Designing a nanobody against a mannitol phosphotransferase IIA component

The target is the mannitol-specific cryptic phosphotransferase enzyme IIA component of Escherichia coli O157:H7. The site on it combines helices and loops, and the binder is a 126-residue nanobody.

Target sequence: MRLSDYFPESSISVIHSAKDWQEAIDFSMVSLLDKNYISENYIQAIKDSTINNGPYYILAPGVAMPHARPECGALKTGMSLTLLEQGVYFPGNDEPIKLLIGLSAADADSHIGAIQALSELLCEEEILEQLLTASSEKQLADIISRG

Starting binder sequence: QVQLVESGGGLVQAGGSLRLSCAASGRTLLITIRGWYRQAPGKQRELVAAINNVGRTVYGDFVKGRFTISRGNAKNTVYLQMNSLSVEDTAVYYCAAAYVSPDVRIVADPSGIDYWGQGTQVTVSS

The two are predicted to dock like this:
């Protein structure tokens, strides 16, 4: 399964800013919610886990992969990509987050498959820089399609 | 891939201390959970300790506050400080790594581990 196959229509977006990290999570997950990949409870579970456990899903400076356990409301396996032109601070983190990779994984095998596909693209430091400095949804989509 | 290299094992007298280190290299971006397991002869591999990228930890019940897992300031190294060692702690100690997960306790079962080190022998003499 290619990385781009995980991204439903309209799941890649560039947004100017979010008022806080919770709104950034909402922006990151809204396309998956609208396409019935996740339930509303899934979004709340991400926020609750962030408060209770810290932002375990921050992967690199400026980069986060919000997700929760599948039993919290992961209905189909898919991803979203949201770039904030103005980064936002997450609890317990000193660097602003600009790139949010939303993940819904309906089961453990799908989770591993999605992680591996993403890892293969992001293994190059240059790719993360390209994503973080993109200026359009098309640029983001073009980078994702390379995977 | 990800490579894990342990160091710091050896022979120590009961009551003593030992510090294990594990360095990771390779494609580590999505590896956010690091840990230690051990296996004594004839026994199953069991969790000693794990830590995620925000400092949440889990310990095996037998640790009872004697061991401490920590991350190094420079990125890809984790440590296991082992104090008050007894003969029952004699085992091969394996560095372990897992992909990002909402719950660090997923690694309580060895099946939750994505990468293993080669292991380092710890021998506690009486």
């Amino acid at each position: 399964m290619r990385l781009s196959d995980y991204f439903p229509e309209s799941s890649i977006s560039v947004i100017h800013s979010a008022k806080d990290w919770q709104e950034a999570i909402d922006f990151s997950m809204v396309s998956l919610l609208d396409k019935n990949y996740i339930s509303e409870n899934y979004i709340q579970a991400i926020k609750d886990s962030t408060i209770n456990n810290g932002p375990y899903y921050i992967l690199a400076p400026g980069v986060a992969m919000p997700h929760a356990r599948p039993e919290c409301g992961a209905l189909k396996t898919g991803m979203s990509l949201t770039l904030l032109e103005q980064g936002v601070y997450f609890p317990g983190n000193d660097e602003p987050i600009k790139l949010l990779i939303g993940l819904s994984a309906a089961d453990a095998d799908s989770h591993i498959g999605a992680i591996q596909a993403l890892s293969e693209l992001l293994c190059e430091e240059e790719i993360l820089e390209q994503l973080l400095t993109a200026s359009s949804e098309k640029q983001l989509a073009d980078i994702i399609s390379r995977g | 891939q990800v490579q894990l290299v342990e160091s710091g094992g050896g022979l120590v007298q009961a009551g003593g201390s030992l510090r294990l280190s594990c360095a990771a290299s390779g494609r580590t971006l999505l590896i956010t959970i690091r840990g230690w397991y051990r296996q004594a002869p004839g026994k199953q591999r069991e969790l000693v300790a794990a830590i995620n990228n925000v400092g949440r930890t889990v310990y095996g019940d037998f640790v009872k506050g004697r061991f401490t897992i920590s991350r190094g300031n420079a990125k890809n190294t984790v440590y296991l400080q082992m104090n008050s060692l007894s003969v029952e702690d004699t085992a091969v100690y394996y560095c372990a790594a897992a992909y990002v997960s909402p719950d660090v306790r997923i690694v309580a079962d060895p099946s939750g581990i994505d990468y293993w080190g080669q292991g380092t022998q710890v021998t506690v003499s009486s």

The target's helices contribute His111, Ile112, Ile115, Leu118, Leu122 and Cys123 to the site, while its loops supply Tyr56, Leu59, Met65, His67 and Arg69, among others. All three binding loops of the nanobody, CDR1 to CDR3, meet this surface. Numbering runs sequentially along each chain and follows no antibody scheme. Every structure and every change in binding here is computed, not measured.

1. What is R56Y/V100M likely to do to binding? Prediction: likely diminish it greatly compared with the start. In CDR2, tyrosine trades the arginine's hydrogen bonds with target Asn52 and Asn53 for one to the backbone of target Gly54. In CDR3, methionine keeps the valine's partners and adds target Tyr57 and Met65, but binder Leu30 loses Met65. The longer side chain may crowd its neighbours, though either substitution could be responsible.

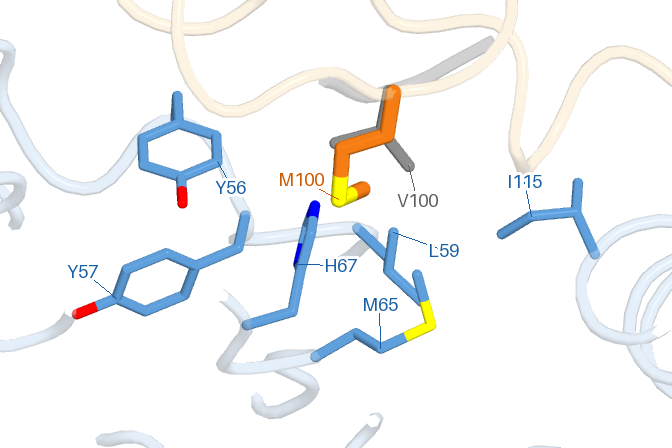
V100M, with the old side chain gray, the new one orange, and target residues including Tyr56, Leu59, Met65 and His67 blue. The close-ups each come from a single predicted structure, whose polar contacts are dashed; a bond that most other predictions lack is treated as absent in the text.

2. How should N53W/V54Y/P102V rank against the best design so far, still the start? Prediction: far below it. Originally, binder Asn53 hydrogen-bonds to the backbone of target Tyr56 and Ile58, binder Val54 rests on target Gly54 through Tyr56, and binder Pro102 lies against target Tyr56 and His67 through Arg69. The variant cannot be placed reliably, so crowding by the two new aromatic groups is only a guess.

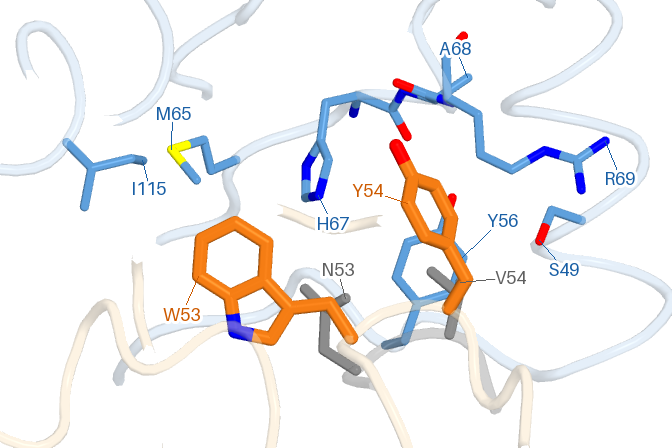
V54Y and N53W, with the old binder laid onto the new pose and target Tyr56, Met65, His67 and Arg69 drawn.

3. Is N52D/P102A predicted to improve on the best design so far? Prediction: no, a step backward. Binder position 52 only grazes target Tyr56 either way. Alanine keeps most of the proline's partners but replaces packing against target His67 with a backbone hydrogen bond. Binder Val100 also loses target Tyr56 and His67, which suggests that CDR3 sits differently without the rigid ring.

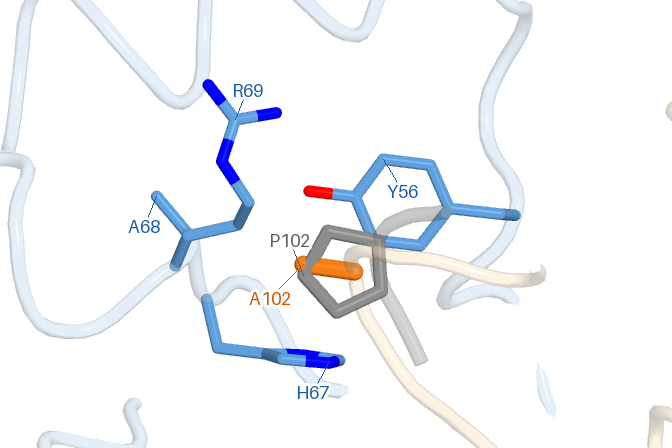
P102A beside target Tyr56, His67, Ala68 and Arg69.

4. Does R27Q/P102M make this a weaker binder? Prediction: yes, much weaker. In CDR1, glutamine touches target Cys123 as arginine does. Methionine leaves the proline's place beside target Tyr56 for a patch including Pro70, Ala108 and His111. Meanwhile, binder Leu29 loses target Leu59, and binder Leu30 loses target Met65 and Ile115. The new contacts apparently fail to repay this loss of hydrophobic packing.

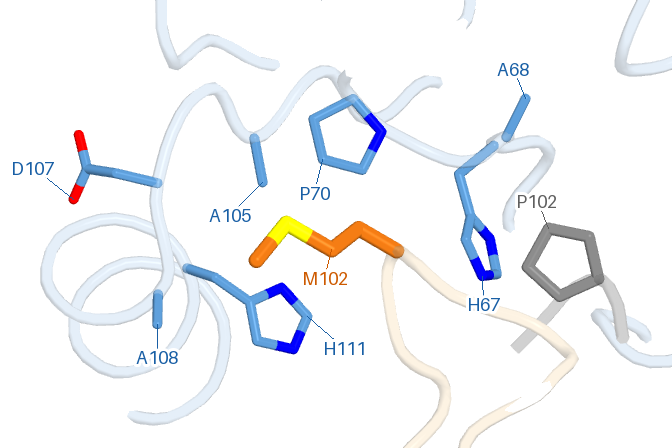
P102M, with the old binder laid onto the new pose, near target Pro70, Ala105, Asp107, Ala108 and His111.

5. Does P102A alone make the binder stickier? Prediction: no, far less sticky. The proline's seat against target Tyr56 and His67 through Arg69 gives way to an uncertain binding arrangement. Proline restricts backbone motion, so in the starting sequence it may help hold CDR3 in shape.

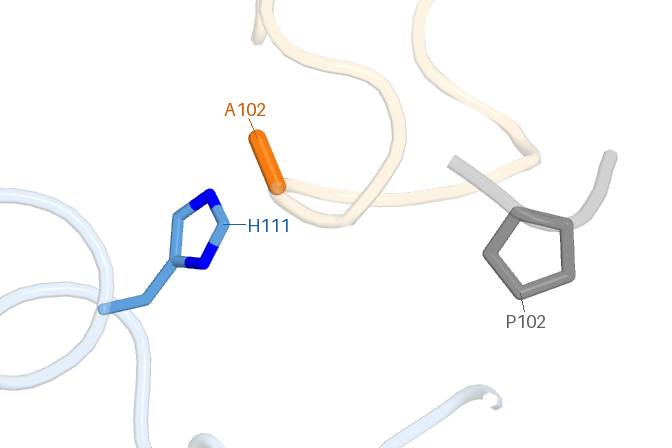
P102A, with the old binder laid onto the new pose and target His111 drawn.

6. True or false: with R27H/N53M/P102W, the binder no longer binds as well as the best design so far. Prediction: true, it binds far less well. No dependable complex emerges to show the new contacts. Methionine lacks the amide that suits binder Asn53 to the target backbone, and tryptophan is much bulkier than proline, but the three substitutions cannot be judged separately.

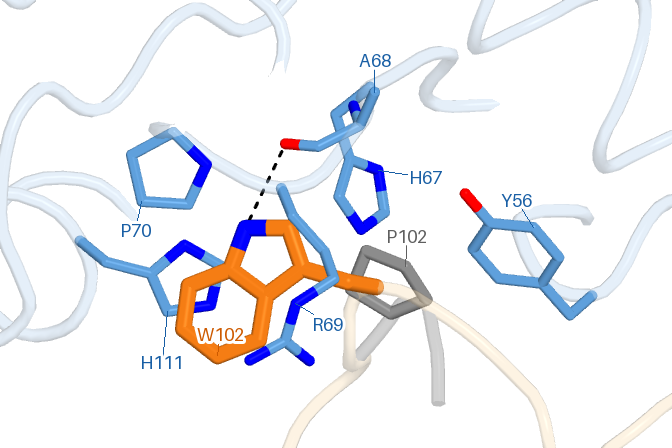
P102W among target Tyr56, His67, Arg69, Pro70 and His111.

7. What is D109N likely to do to binding? Prediction: likely nothing much, so the start remains the best design so far. Neither residue at this CDR3 position makes lasting contact with the target. Binder Asp103 gains packing against target Arg69, while binder Arg105 brings a like charge near that same arginine, and the two effects may offset each other.

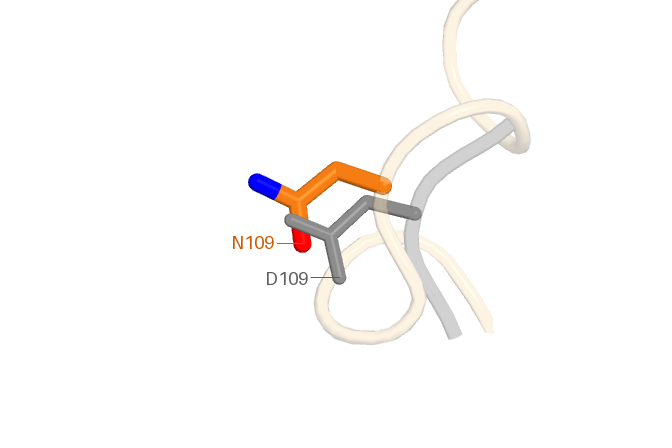
D109N, with no target residue close enough to draw.

8. How should N53W/Y99M rank against the best design so far? Prediction: far below it. The substitutions remove both the asparagine that bonds to the target backbone and the aromatic ring lying on target Ile115, and the resulting pose is unreliable. Every replacement of binder Asn53 up to here accompanies a large drop, although none comes alone.

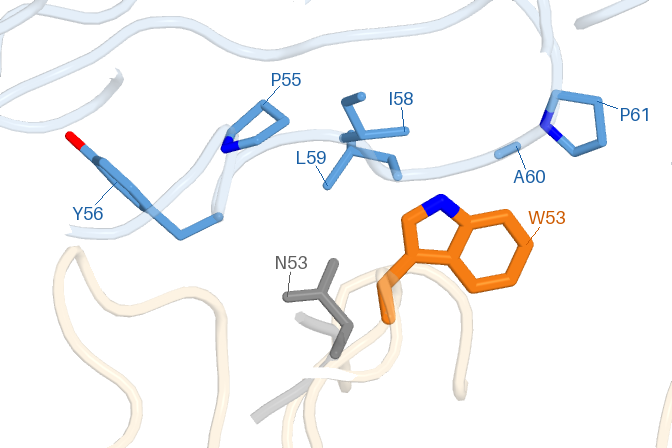
N53W near target Pro55, Tyr56, Ile58 and Leu59.

9. Is L30F/P102A/V104I predicted to improve on the best design so far? Prediction: yes, a slight improvement, and all three substitutions carry forward. Phenylalanine keeps the leucine's contacts with target Leu59, Met65, Ile115, Leu118 and Ser119, and also reaches Leu122. Binder Ala102 gives up target His67, binder Asp103 gains target Arg69, and binder position 104 still makes no steady contact. Since P102A alone fares badly, its companions seem to compensate, plausibly because the ring fills this largely hydrophobic patch more fully.

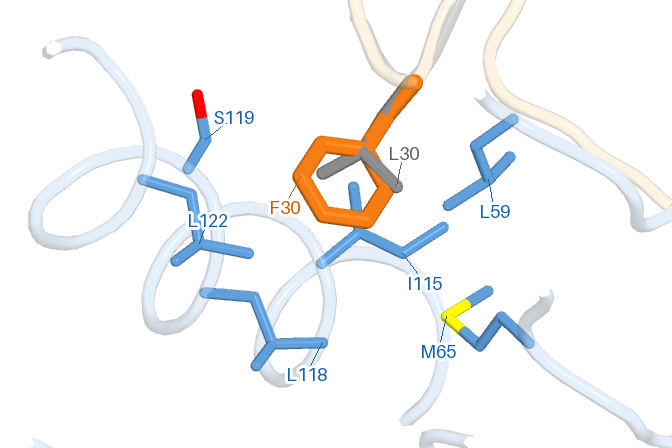
L30F among target Leu59, Met65, Ile115, Leu118, Ser119 and Leu122.

10. Does R27F/Y99F/A102L make a weaker binder than the new best design so far? Prediction: not weaker, just about equivalent, and it is not kept. Binder Phe27 adds target Ser119 and Leu122, while binder Phe99 holds target Ile112 and Ile115 without a hydroxyl. Binder Leu102 gains target Ser49 and Asn53 but loses Ala68. Losses elsewhere, including the contact of binder Leu29 with target Leu122, may cancel the gains.

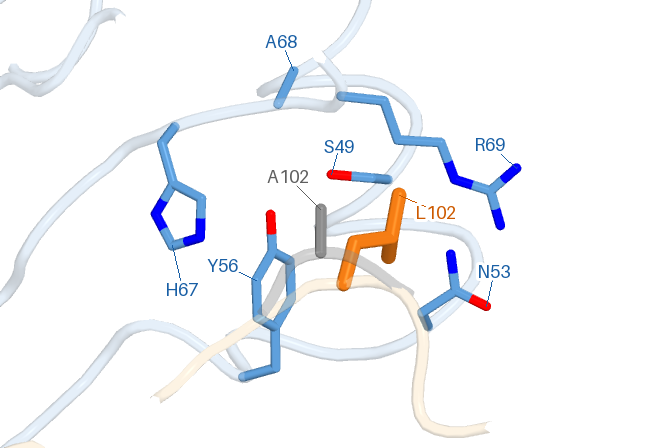
A102L beside target Ser49, Asn53, Tyr56 and Arg69.

11. Does V54S/R56T/A102K make the binder stickier? Prediction: no, far less sticky. With no trustworthy pose, only general chemistry can suggest why. Serine offers less nonpolar surface to target Pro55 and Tyr56, threonine lacks the arginine's reach toward target Asn52 and Asn53, and lysine could bring a positive charge beside target Arg69.

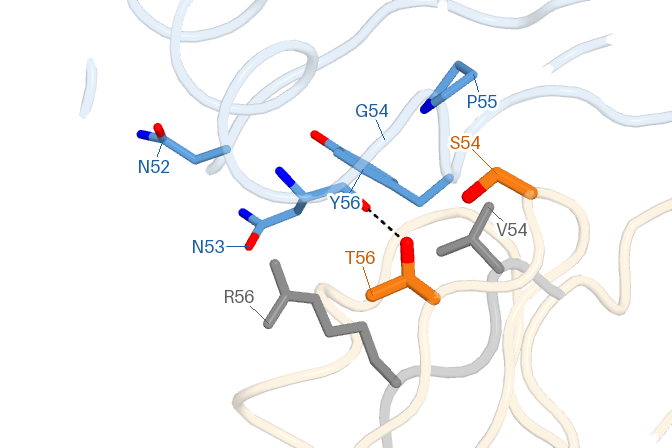
V54S and R56T beside the target stretch from Asn52 to Tyr56.

12. True or false: with A102L/D114V, the binder no longer binds as well as the best design so far. Prediction: false, it binds about as well, and the pair is not kept. Leucine retains the alanine's partners and again reaches target Ser49 and Asn53, while binder position 114 loses its faint touch on target Ile112. Binder Arg27 gains a salt bridge to target Glu124, but binder Val54 and Val100 lose target Gly54 and His67, respectively. Added contacts need not mean stronger predicted binding.

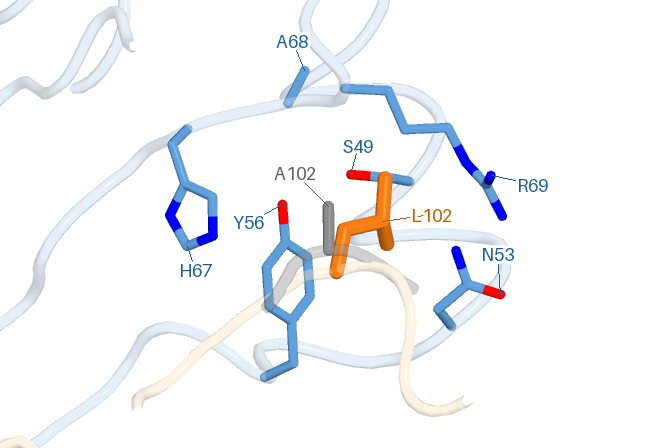
A102L with target Ser49, Asn53, Tyr56, His67, Ala68 and Arg69.

13. What is F30Y/V100Q/A102L likely to do to binding? Prediction: likely diminish it sharply. The model finds no convincing placement. Binder Phe30 and Val100 both lie against target Leu59, and their replacements bring polar groups that are costly to bury without partners. Because A102L is tolerated in designs 10 and 12, suspicion falls on F30Y, V100Q or both.

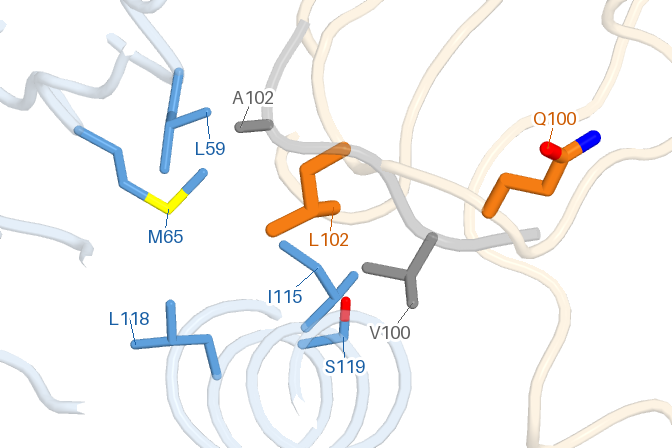
A102L and V100Q, with the old binder laid onto the new pose and target Leu59, Met65, Ile115 and Leu118 drawn.

14. How should N52D rank against the best design so far? Prediction: slightly above it, and the substitution carries forward. Aspartate, like asparagine, only brushes target Tyr56. Binder Arg56 gains packing on that tyrosine while losing its hydrogen bonds to target Asn52 and Asn53, and binder Tyr99 gains target Gln116. The benefit may be indirect, as the contacts do not clearly explain it.

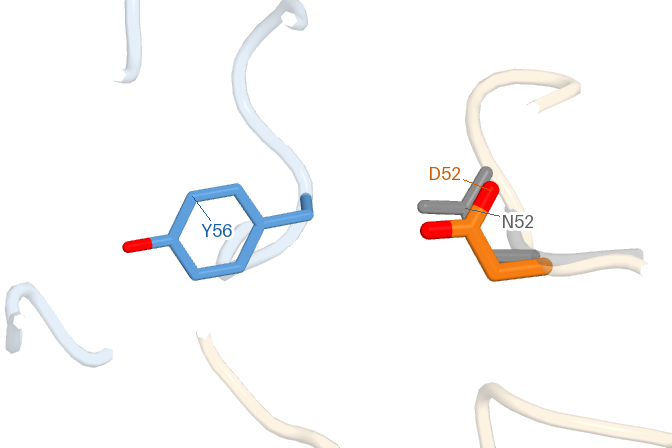
N52D beside target Tyr56.

15. Is V100P/D114V predicted to improve on the best design so far? Prediction: yes, a slight improvement, and both substitutions carry forward. Proline exchanges the valine's packing on target Tyr56, Leu59 and His67 for Met65, which binder Phe30 relinquishes, and it preserves a backbone hydrogen bond to target His111. Binder position 114 skims target Ile112 before and after. Proline may stiffen CDR3 in a suitable shape, but neither substitution is tested alone.

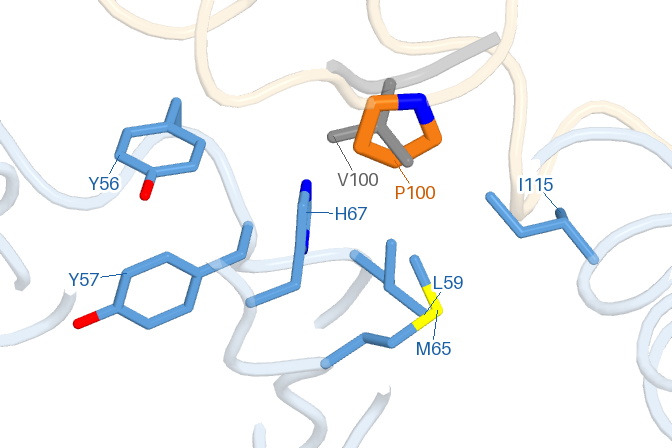
V100P among target Tyr56, Leu59, Met65, His67 and Ile115.

16. Does S111A make this a weaker binder? Prediction: not weaker, just about equivalent, and it is not kept. Serine and alanine at this CDR3 position both make only glancing contact with target Ile112, so the hydroxyl seems dispensable. Binder Asn53 loses its hydrogen bond to the backbone of target Tyr56 without an evident penalty.

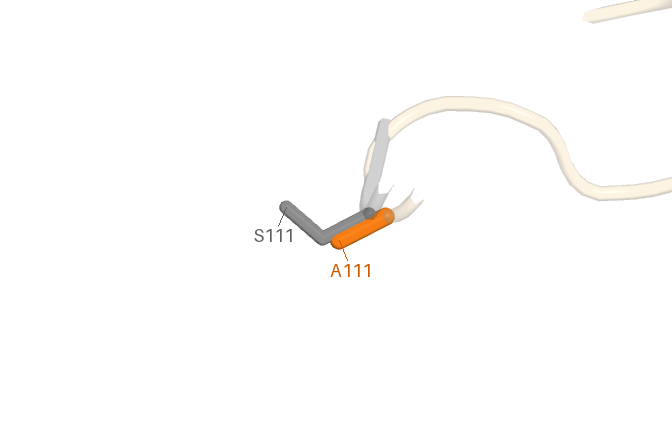
S111A, with no target residue near enough to show.

17. Does T32L/I106R make the binder stickier? Prediction: no, less sticky. Leucine loses the threonine's light contacts with target Tyr56, Ile58 and Leu59. Arginine lies against target Pro70 and Ala108, whereas isoleucine only grazes the latter. Binder Arg27 loses target Cys123 and binder Leu29 loses target Leu59, so despite some new contacts, CDR1 may settle less favorably.

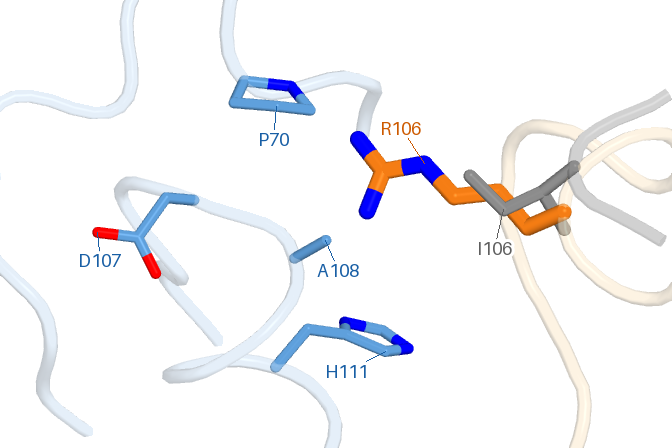
I106R near target Pro70, Asp107, Ala108 and His111.

The best of the series is design 15, which carries L30F/N52D/V100P/P102A/V104I/D114V. Although each retained step is slight, it is predicted to bind far better than the start, and its interface is modelled with confidence.

Final binder sequence: QVQLVESGGGLVQAGGSLRLSCAASGRTLFITIRGWYRQAPGKQRELVAAIDNVGRTVYGDFVKGRFTISRGNAKNTVYLQMNSLSVEDTAVYYCAAAYPSADIRIVADPSGIVYWGQGTQVTVSS

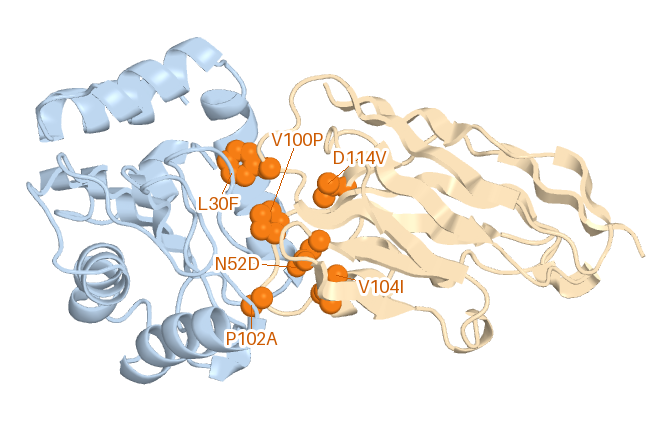
The whole final complex, with the target pale blue, the binder pale orange, and the side chains that differ from the start as orange spheres.

What does this target want from a binder? In CDR1, the predictions favor hydrophobic side chains, Leu29 and Phe30, over the patch around target Leu59, Ile115, Leu118 and Leu122. In CDR2, they favor an amide at binder position 53 for bonding to the backbone of target Tyr56 and Ile58. Beside it, binder Val54 and Arg56 pack against that same tyrosine, and aspartate is slightly preferred at binder position 52.

In CDR3, they favor an aromatic ring at position 99 against target Ile112 and Ile115, and a compact nonpolar residue at 100 whose backbone can bond to target His111. Binder position 102, facing target Tyr56 and Arg69, depends on context: proline suits the start, while alanine or leucine serves once Phe30 and Ile104 are present.

The predictions argue against replacing binder Asn53, putting polar groups at binder positions 30 or 100, or placing methionine, tryptophan or lysine at 102. Each of these cautions comes from designs with several substitutions, so the cost of any single one remains an inference.